The target is a DUF6916 domain-containing protein from Pseudomonadota: MTTELTLDLFSPLVGQPFALDGAPEGPGLELVEATALPAQPAAPRHTPFSLVFRAADATGLAQGMARLHHARLGPVELFLVPVGQDAAGRYFQALFN

The starting antibody Fv, numbered sequentially along each chain (H: for heavy, L: for light, with target residues unprefixed): VH: EVQLVESGGGLIQPGGSLRLSCAASGFTFSSYHMSWVRQAPGKGLEWVSVIHKDGKTYYADSVKGRFTISRDNSKNTLYLQMNSLRAEDTAVYYCARINPTLQMDVWGQGTTVTVSS VL: DIQLTQSPSFLSASVGDRVTITCRASQGIENLVAWYQQKPGKAPKLLIYAAAILESGVPSRFSGSGSGTEFTLTISSLQPEDFATYYCLHTYGTYTFGLGTKVEIK

Here is the predicted structure of the unmutated complex.
């Protein structure tokens, strides 16, 4: 019926690149963290989590839905929010509540 | 259980040197960027320095050339070497952890440095 | 360098009031603003990052908004424990704090 994204799908991929669908020639985004979040009282059976990605050059990337591809996971659509930048690049978070 | 504990503050004369330490526990220290932030008496917060997990360092202009940030991952300890101290360096010095979203999410309680004749 | 100008520098309010604090950046910084709370004698505490994302464990009466150069922190119903100084911070390349807004009970 639906393919549900879970923390377990992403945890083994920390440190690996994801290609951005609109810019397959670019450096893409590295998954730098996959972390469980505190459970919500209204949904005790769900495991909320956070993904953080880093783009070495993210000029033109904005907040919104992004289609990413990973060699082992395939295509995923994530809502990315810019959360900061430093000399290593620009950081985006996807929250799954 | 995530804790940061600063130490090494004290009274020092202008031109003197002092080394601050920050002991970290409850997390994988080597996986995080670390930061120093200071606050002069009755004043706001001022970022001082950051050291990345790969060892690269960055400084505020006010301390560049006088202060050196370093880390020892085997001891879970962050350091700030402060040289050529001035009265303007008088402050509470906080150690802060920088999380993967680049936010300072855990802070120590601070150590006080007083530079006075 | 990017300057952050907070206003007001000081405000007095009653329990239950809606409080709004403004932070203006000297150039566009997108949504890369965080808000910190500091109580006397204590270390700062992260409230909000990326302009509007609430840090885990922070009460829902706190909210943030803005993009570009103008940002706000709002406390929808001020509580006794909210008397503190509030700082904005940008995470656009380097770190710079605003000068703070002290909130006192009337």
């Amino acid at each position: 019926m639906t393919t549900e994204l879970t923390l377990d799908l992403f945890s083994p991929l920390v440190g690996q690149p994801f290609a951005l669908d609109g810019a397959p020639e670019g450096p893409g985004l590295e998954l730098v963290e996959a972390t469980a979040l505190p459970a919500q009282p209204a949904a005790p059976r769900h495991t909320p989590f956070s993904l953080v990605f880093r783009a070495a050059d993210a000029t033109g990337l904005a907040q919104g839905m992004a289609r990413l591809h990973h060699a082992r996971l395939g295509p995923v659509e994530l809502f990315l929010v810019p959360v900061g930048q430093d000399a290593a690049g620009r950081y985006f978070q996807a929250l799954f509540n | 259980e995530v804790q940061l504990v600063e130490s090494g503050g004290g009274l020092i004369q202008p031109g003197g040197s002092l080394r601050l330490s920050c002991a970290a526990s409850g997390f994988t220290f080597s996986s995080y960027h670390m930061s120093w932030v200071r606050q002069a008496p009755g004043k706001g917060l001022e970022w001082v320095s950051v050291i990345h997990k790969d060892g690269k360092t960055y400084y505020a202009d006010s301390v560049k050339g006088r202060f050196t940030i370093s880390r020892d991952n085997s001891k879970n300890t962050l350091y700030l070497q402060m040289n050529s101290l001035r009265a303007e360096d008088t402050a509470v010095y906080y150690c802060a952890r920088i999380n993967p979203t680049l936010q300072m999410d855990v802070w120590g309680q601070g150590t006080t440095v007083t530079v006075s004749s | 360098d990017i300057q952050l100008t907070q206003s007001p520098s000081f405000l007095s309010a009653s329990v239950g009031d809606r409080v709004t604090i403004t932070c203006r950046a000297s150039q566009g910084i997108e949504n890369l603003v965080a808000w910190y709370q500091q109580k006397p004698g204590k270390a700062p505490k992260l409230l909000i990052y990326a302009a509007a994302i609430l840090e885990s464990g922070v009460p829902s009466r706190f909210s943030g908004s803005g993009s570009g150069t103008e940002f706000t922190l709002t406390i929808s119903s001020l509580q006794p424990e909210d008397f503190a100084t509030y700082y904005c911070l940008h995470t656009y390349g380097t770190y710079t704090f605003g000068l703070g807004t002290k909130v006192e009970i009337k």

None of these binders has been made or assayed, so structures and outcomes alike are predictions.

Round 1 tries H:T101→V, which is expected to hurt. This CDR-H3 threonine rests against target V83. Valine has nearly the same shape, with a methyl replacing the hydroxyl, and ought to suit that nonpolar neighbor. Yet the variant cannot be placed reliably on the target, and the contacts don't explain why.

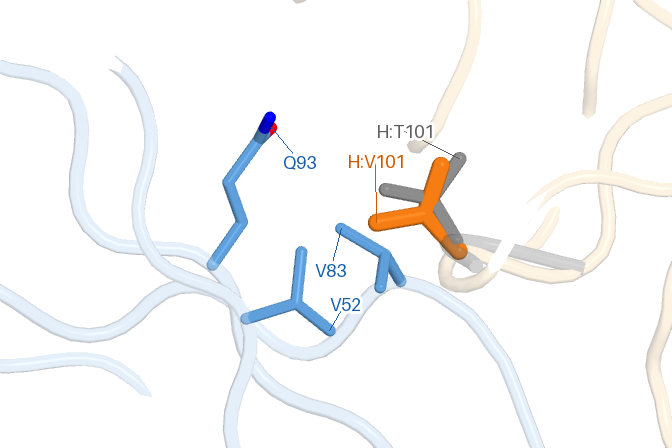
H:T101→V near V52, V83 and Q93, with the old side chain gray, the new one orange and target residues blue. Here and below, any dashes link polar atoms that lie close in one sampled model; the text follows the consensus of the predictions, so the two can differ.

Round 2 combines H:T101→P, L:A51→T and L:Y92→S, and comes out far behind the start in the prediction. No dependable binding mode emerges. Proline may constrain the loop beside V83, and serine removes the ring lying against Q85, while L:A51 has no steady contact to lose. The blame can't be divided among them.

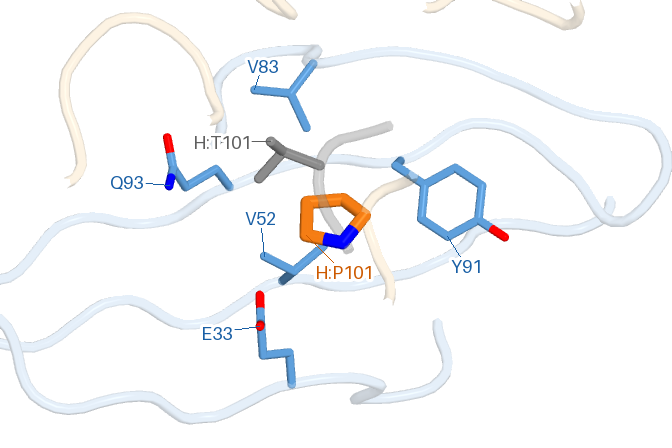
H:T101→P with target E33, V52, V83, Y91 and Q93.

In round 3, H:H52→R leaves the prediction about level. The CDR-H2 histidine leans on D86, and arginine turns that into a salt bridge. The cost of stripping water from both charges may cancel their attraction. The starting design remains the incumbent, the best so far.

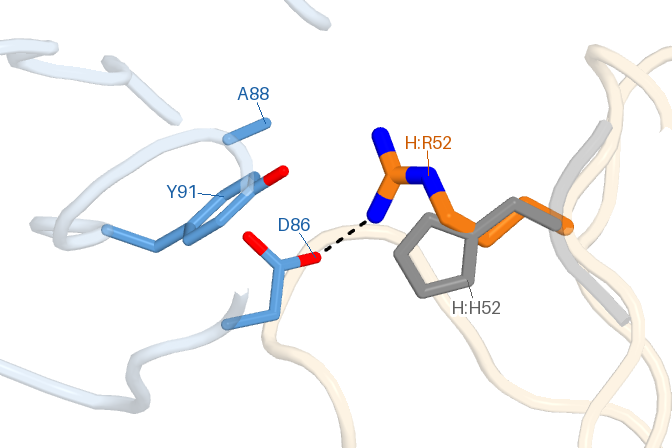
H:H52→R beside target D86, A88 and Y91.

Round 4 brings H:L102→F, L:Y92→H and L:G93→K, which together are expected to help and are carried forward. In CDR-H3, phenylalanine covers the same patch as leucine, G84, Q85, D86 and Y91, where a flat ring may fit better against backbone and an aromatic neighbor. The gain comes despite several losses. Both CDR-L3 positions let go of Q85, H:H52 and H:Y58 ease away from D86 and A87, and H:Q103 loses its hydrogen bond to the V83 backbone. This round alone can't credit any one swap.

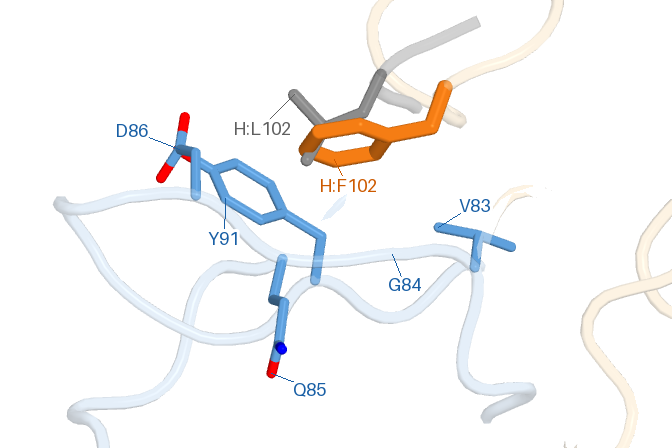
H:L102→F against target V83 through D86 and Y91.

Round 5 applies H:T101→V to this background, and it comes out ahead in the prediction, becoming the incumbent. By now the threonine touches Q93 as well as V83. Valine keeps both, while L:H92 settles against Q85 and hydrogen bonds to it. The same swap is predicted to hurt in round 1, so the intervening changes have probably altered how the loop sits, making a fully nonpolar side chain useful.

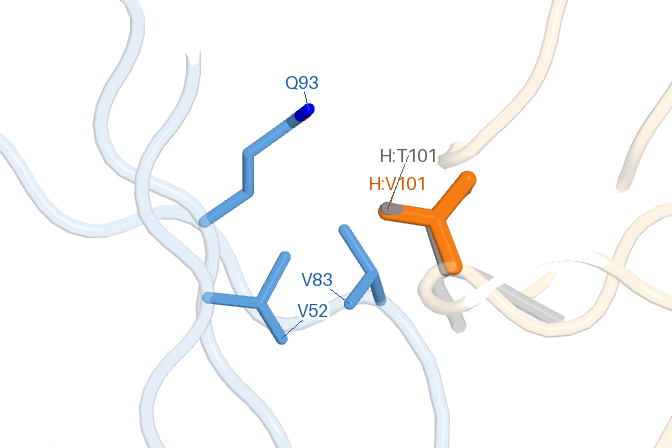
H:T101→V among target V52, V83 and Q93.

Round 6 pairs L:I53→K with L:H92→V, and the pair is expected to hurt badly. Lysine in CDR-L2 still lies against V81, but brings a charge to a nonpolar spot. Valine cannot make histidine's hydrogen bond and only grazes Q85. Either could be costly, and a new backbone hydrogen bond between L:K93 and Q85 doesn't compensate.

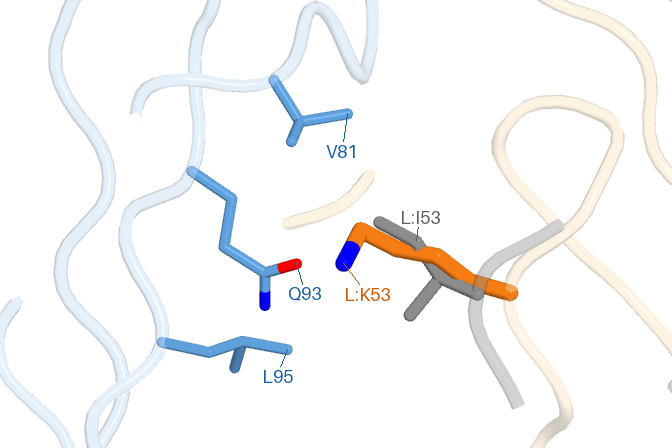
L:I53→K near target V81, Q93 and L95.

Round 7, H:F102→Y, lands far behind in the prediction. The only addition is a hydroxyl on the ring that covers G84 through D86 and Y91, yet the modelled complex becomes uncertain. Perhaps the ring tip has no room or partner for a polar group.

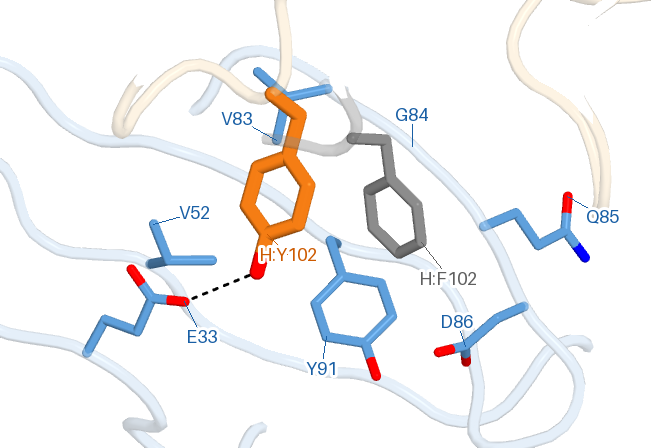
H:F102→Y with target E33, V52, V83 through D86 and Y91.

Round 8 makes the swaps H:V101→I, H:F102→N and L:I53→V, with a large predicted loss. They add bulk by V83 and Q93, replace the ring with a small polar amide, and shorten the side chain touching V81. Without a trustworthy structure, their effects can't be separated.

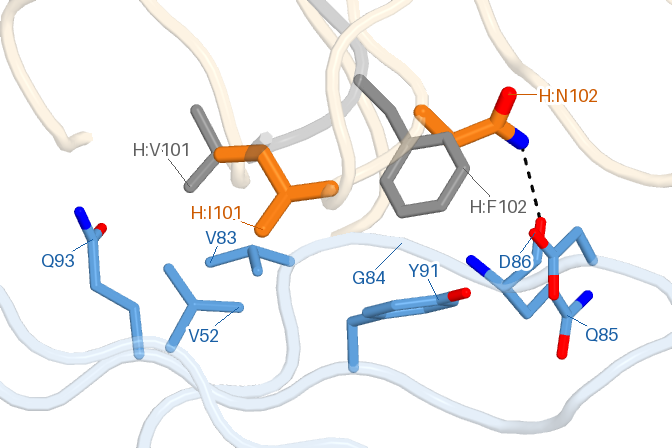
H:F102→N and H:V101→I near target V83 through D86, Y91 and Q93.

In round 9, H:F102→W is expected to hurt severely. Tryptophan stays aromatic, but the variant finds no convincing placement. Taken with tyrosine, this suggests that the space by G84 and Y91 accepts little beyond a phenyl ring.

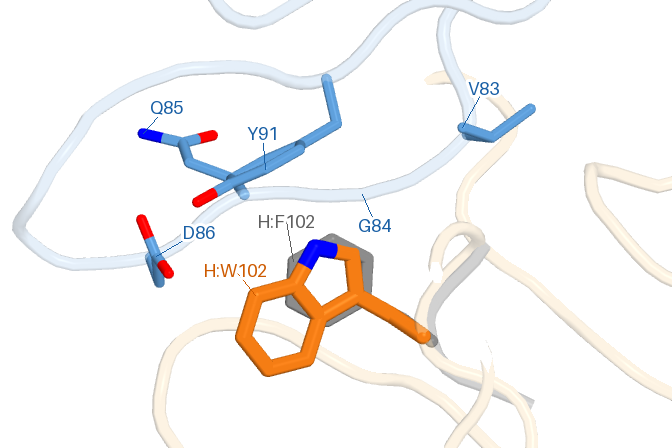
H:F102→W beside target V83 through D86 and Y91.

Round 10 tries L:L32→M, which comes out behind in the prediction. The CDR-L1 leucine sits on V83, whereas methionine meets the flanking P82 and G84. L:Y49 also loses its hold on V83, so poorer burial of that valine is a plausible cause.

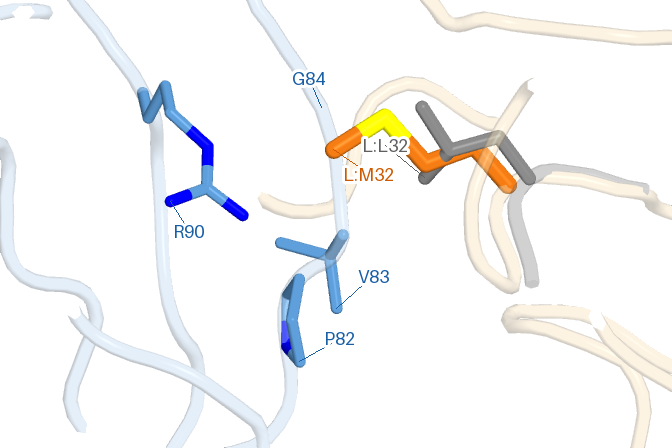
L:L32→M with target P82, V83, G84 and R90.

Round 11 bundles H:V101→S, H:F102→I and L:H92→N, and the set is expected to hurt a great deal. Serine keeps V83 but drops Q93, isoleucine keeps D86 and Y91 but drops G84 and Q85, and asparagine retains only the hydrogen bond to Q85. Contacts appear elsewhere with A87 and V83, while CDR-L2 loses V81 and P38. Thinner packing at the swapped positions may be the common problem.

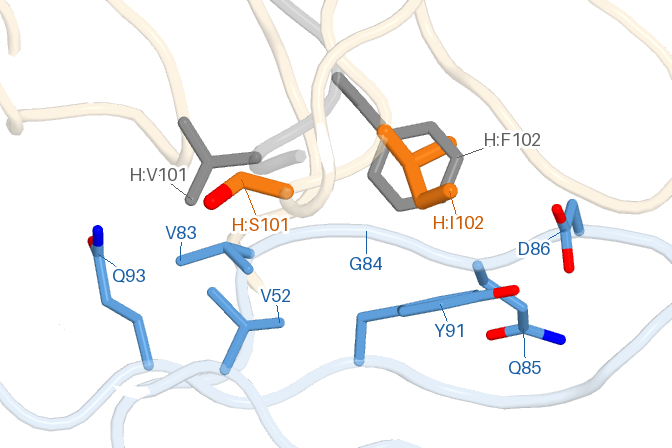
H:F102→I and H:V101→S near target V83 through D86, Y91 and Q93.

With H:H33→R and L:A50→P, round 12 falls far behind in the prediction. The original residues only brush the target, H:H33 at D86 and L:A50 at V81 through V83. Arginine might crowd the interface or proline might distort CDR-L2, but the modelled complex is too uncertain to say.

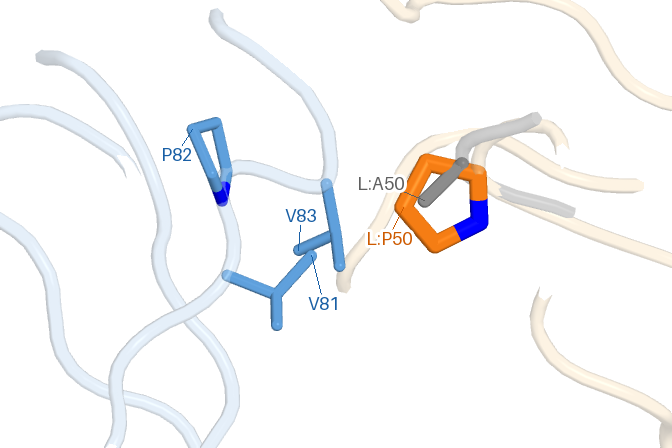
L:A50→P overlaid on the earlier design's pose, by target V81, P82 and V83.

Round 13 tries H:H52→Y with H:P100→N, a predicted draw that leaves the incumbent in place. Tyrosine skims D86 much as histidine does. Asparagine preserves proline's contact with E33 and adds a hydrogen bond to it, a benefit possibly offset by a floppier CDR-H3.

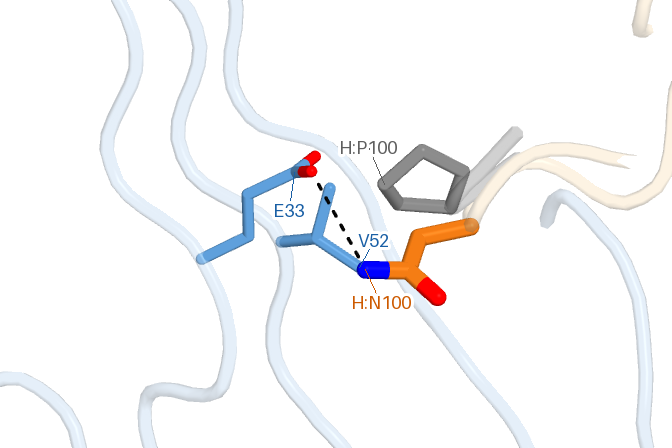
H:P100→N next to target E33 and V52.

Round 14 is the reversion H:F102→L, which is expected to hurt greatly. Leucine reaches the same residues, G84, Q85, D86 and Y91, and L:A50 even gains contact with V83. This single swap shows that phenylalanine matters in the current background. Since the partners are unchanged, the likely difference is how fully the ring covers them.

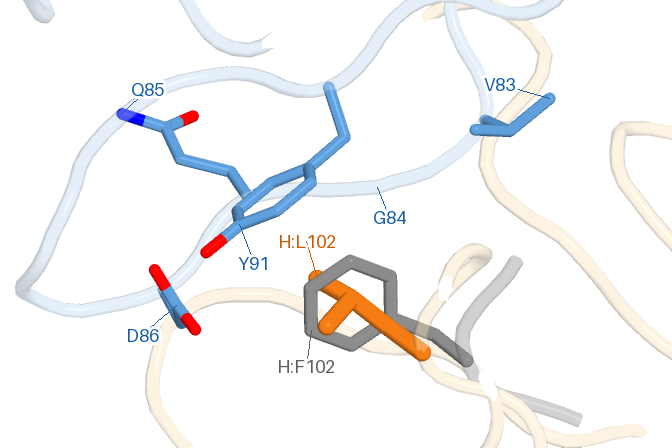
H:F102→L against target V83 through D86 and Y91.

In round 15, L:Y49→R plus L:A50→V comes out far behind in the prediction, with no reliable arrangement on the target. The framework tyrosine lies over V83 and Q93 and hydrogen bonds to Q93. Flexible, charged arginine may be a poor substitute, and valine may crowd the adjacent V81 through V83 stretch.

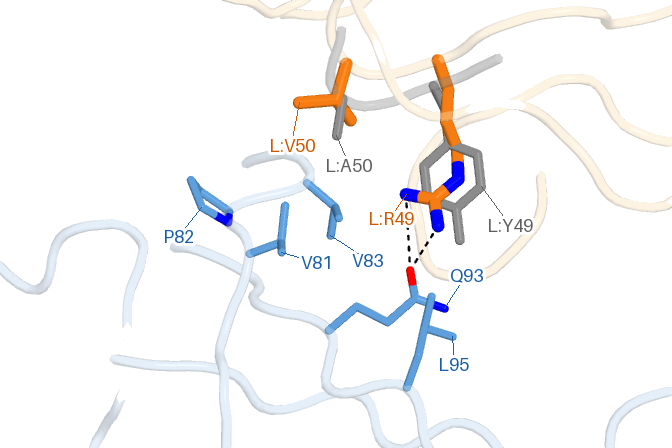
L:Y49→R and L:A50→V with target V81 through V83, Q93 and L95.

Round 16 combines L:E30→V, L:L32→F and L:Y49→L, and predicted binding suffers heavily. The swaps remove the charge that pairs with R90, enlarge a side chain against V83, and delete the hydroxyl that can bond to Q93. Any could contribute, and there is no credible structure to settle it.

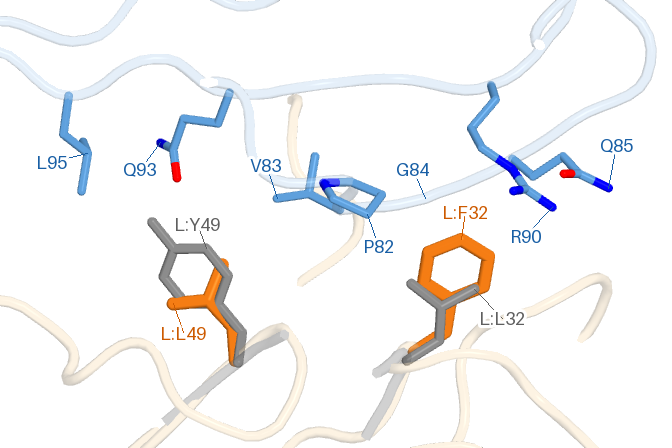
L:L32→F and L:Y49→L near target P82 through Q85, R90 and Q93.

Round 17 tries L:N31→W, which is expected to hurt substantially. Asparagine in CDR-L1 hydrogen bonds to the P82 backbone. Tryptophan gives that up to lie against Q63 and P82, and the added surface apparently can't replace a well-placed polar bond.

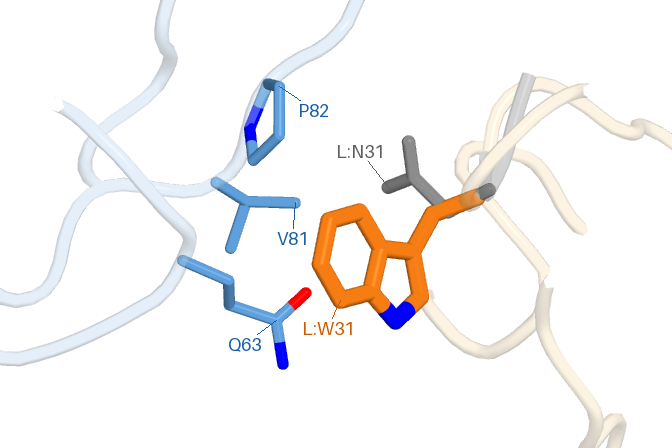
L:N31→W beside target Q63, V81 and P82.

Round 18 pairs H:H33→Y with L:H92→D, comes out ahead in the prediction and takes over as the incumbent. The longer tyrosine in CDR-H1 turns a glancing contact with D86 into a hydrogen bond. Aspartate gives up histidine's bond to Q85 and hardly reaches that residue. The new bond may outweigh the lost one, but neither swap is tried alone.

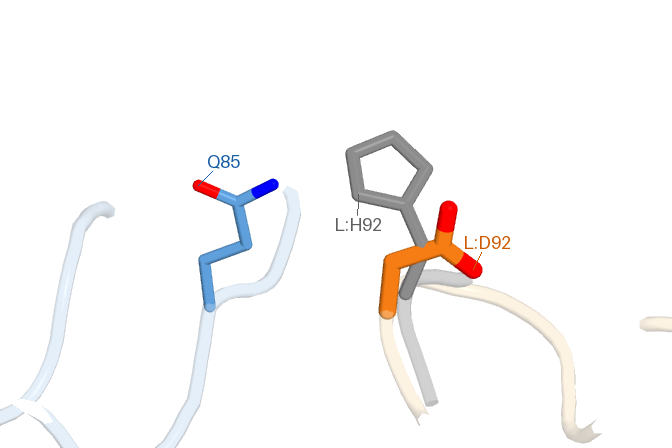
L:H92→D next to target Q85.

That design is the best overall: VH: EVQLVESGGGLIQPGGSLRLSCAASGFTFSSYYMSWVRQAPGKGLEWVSVIHKDGKTYYADSVKGRFTISRDNSKNTLYLQMNSLRAEDTAVYYCARINPVFQMDVWGQGTTVTVSS VL: DIQLTQSPSFLSASVGDRVTITCRASQGIENLVAWYQQKPGKAPKLLIYAAAILESGVPSRFSGSGSGTEFTLTISSLQPEDFATYYCLHTDKTYTFGLGTKVEIK

Relative to the start it carries H:H33→Y, H:T101→V, H:L102→F, L:Y92→D and L:G93→K. It comes out far ahead in the prediction, although confidence in its modelled interface is only moderate.

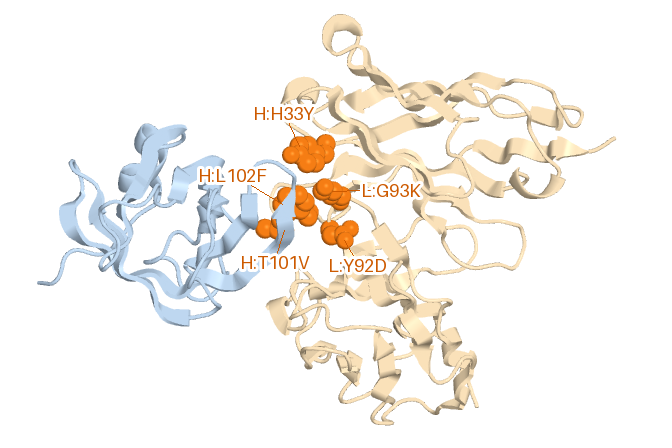
The final complex, with the target pale blue, the binder pale orange and side chains that differ from the start as orange spheres.

For this target, the predictions favor close coverage of the strand from V81 to D86 and its neighbors Y91 and Q93. The clearest preference is phenylalanine at H:102, where leucine, tyrosine and tryptophan each fall far behind. Around V83 they favor leucine at L:32 and a small nonpolar valine at H:101, the latter only once the round 4 swaps are present. L:I53 extends the nonpolar cover to V81 and L95, while H:P100 meets E33 and L:S56 meets P38.

The favored design surrounds this core with polar partners: L:N31 for the P82 backbone, L:Y49 for Q93, L:E30 for R90 and H:Y33 for D86. Only L:N31 is probed alone, so the case for the others is softer. The predictions argue against uncovering V83, trading the L:N31 hydrogen bond for bulk, or assuming that an extra salt bridge or hydrogen bond will pay for itself.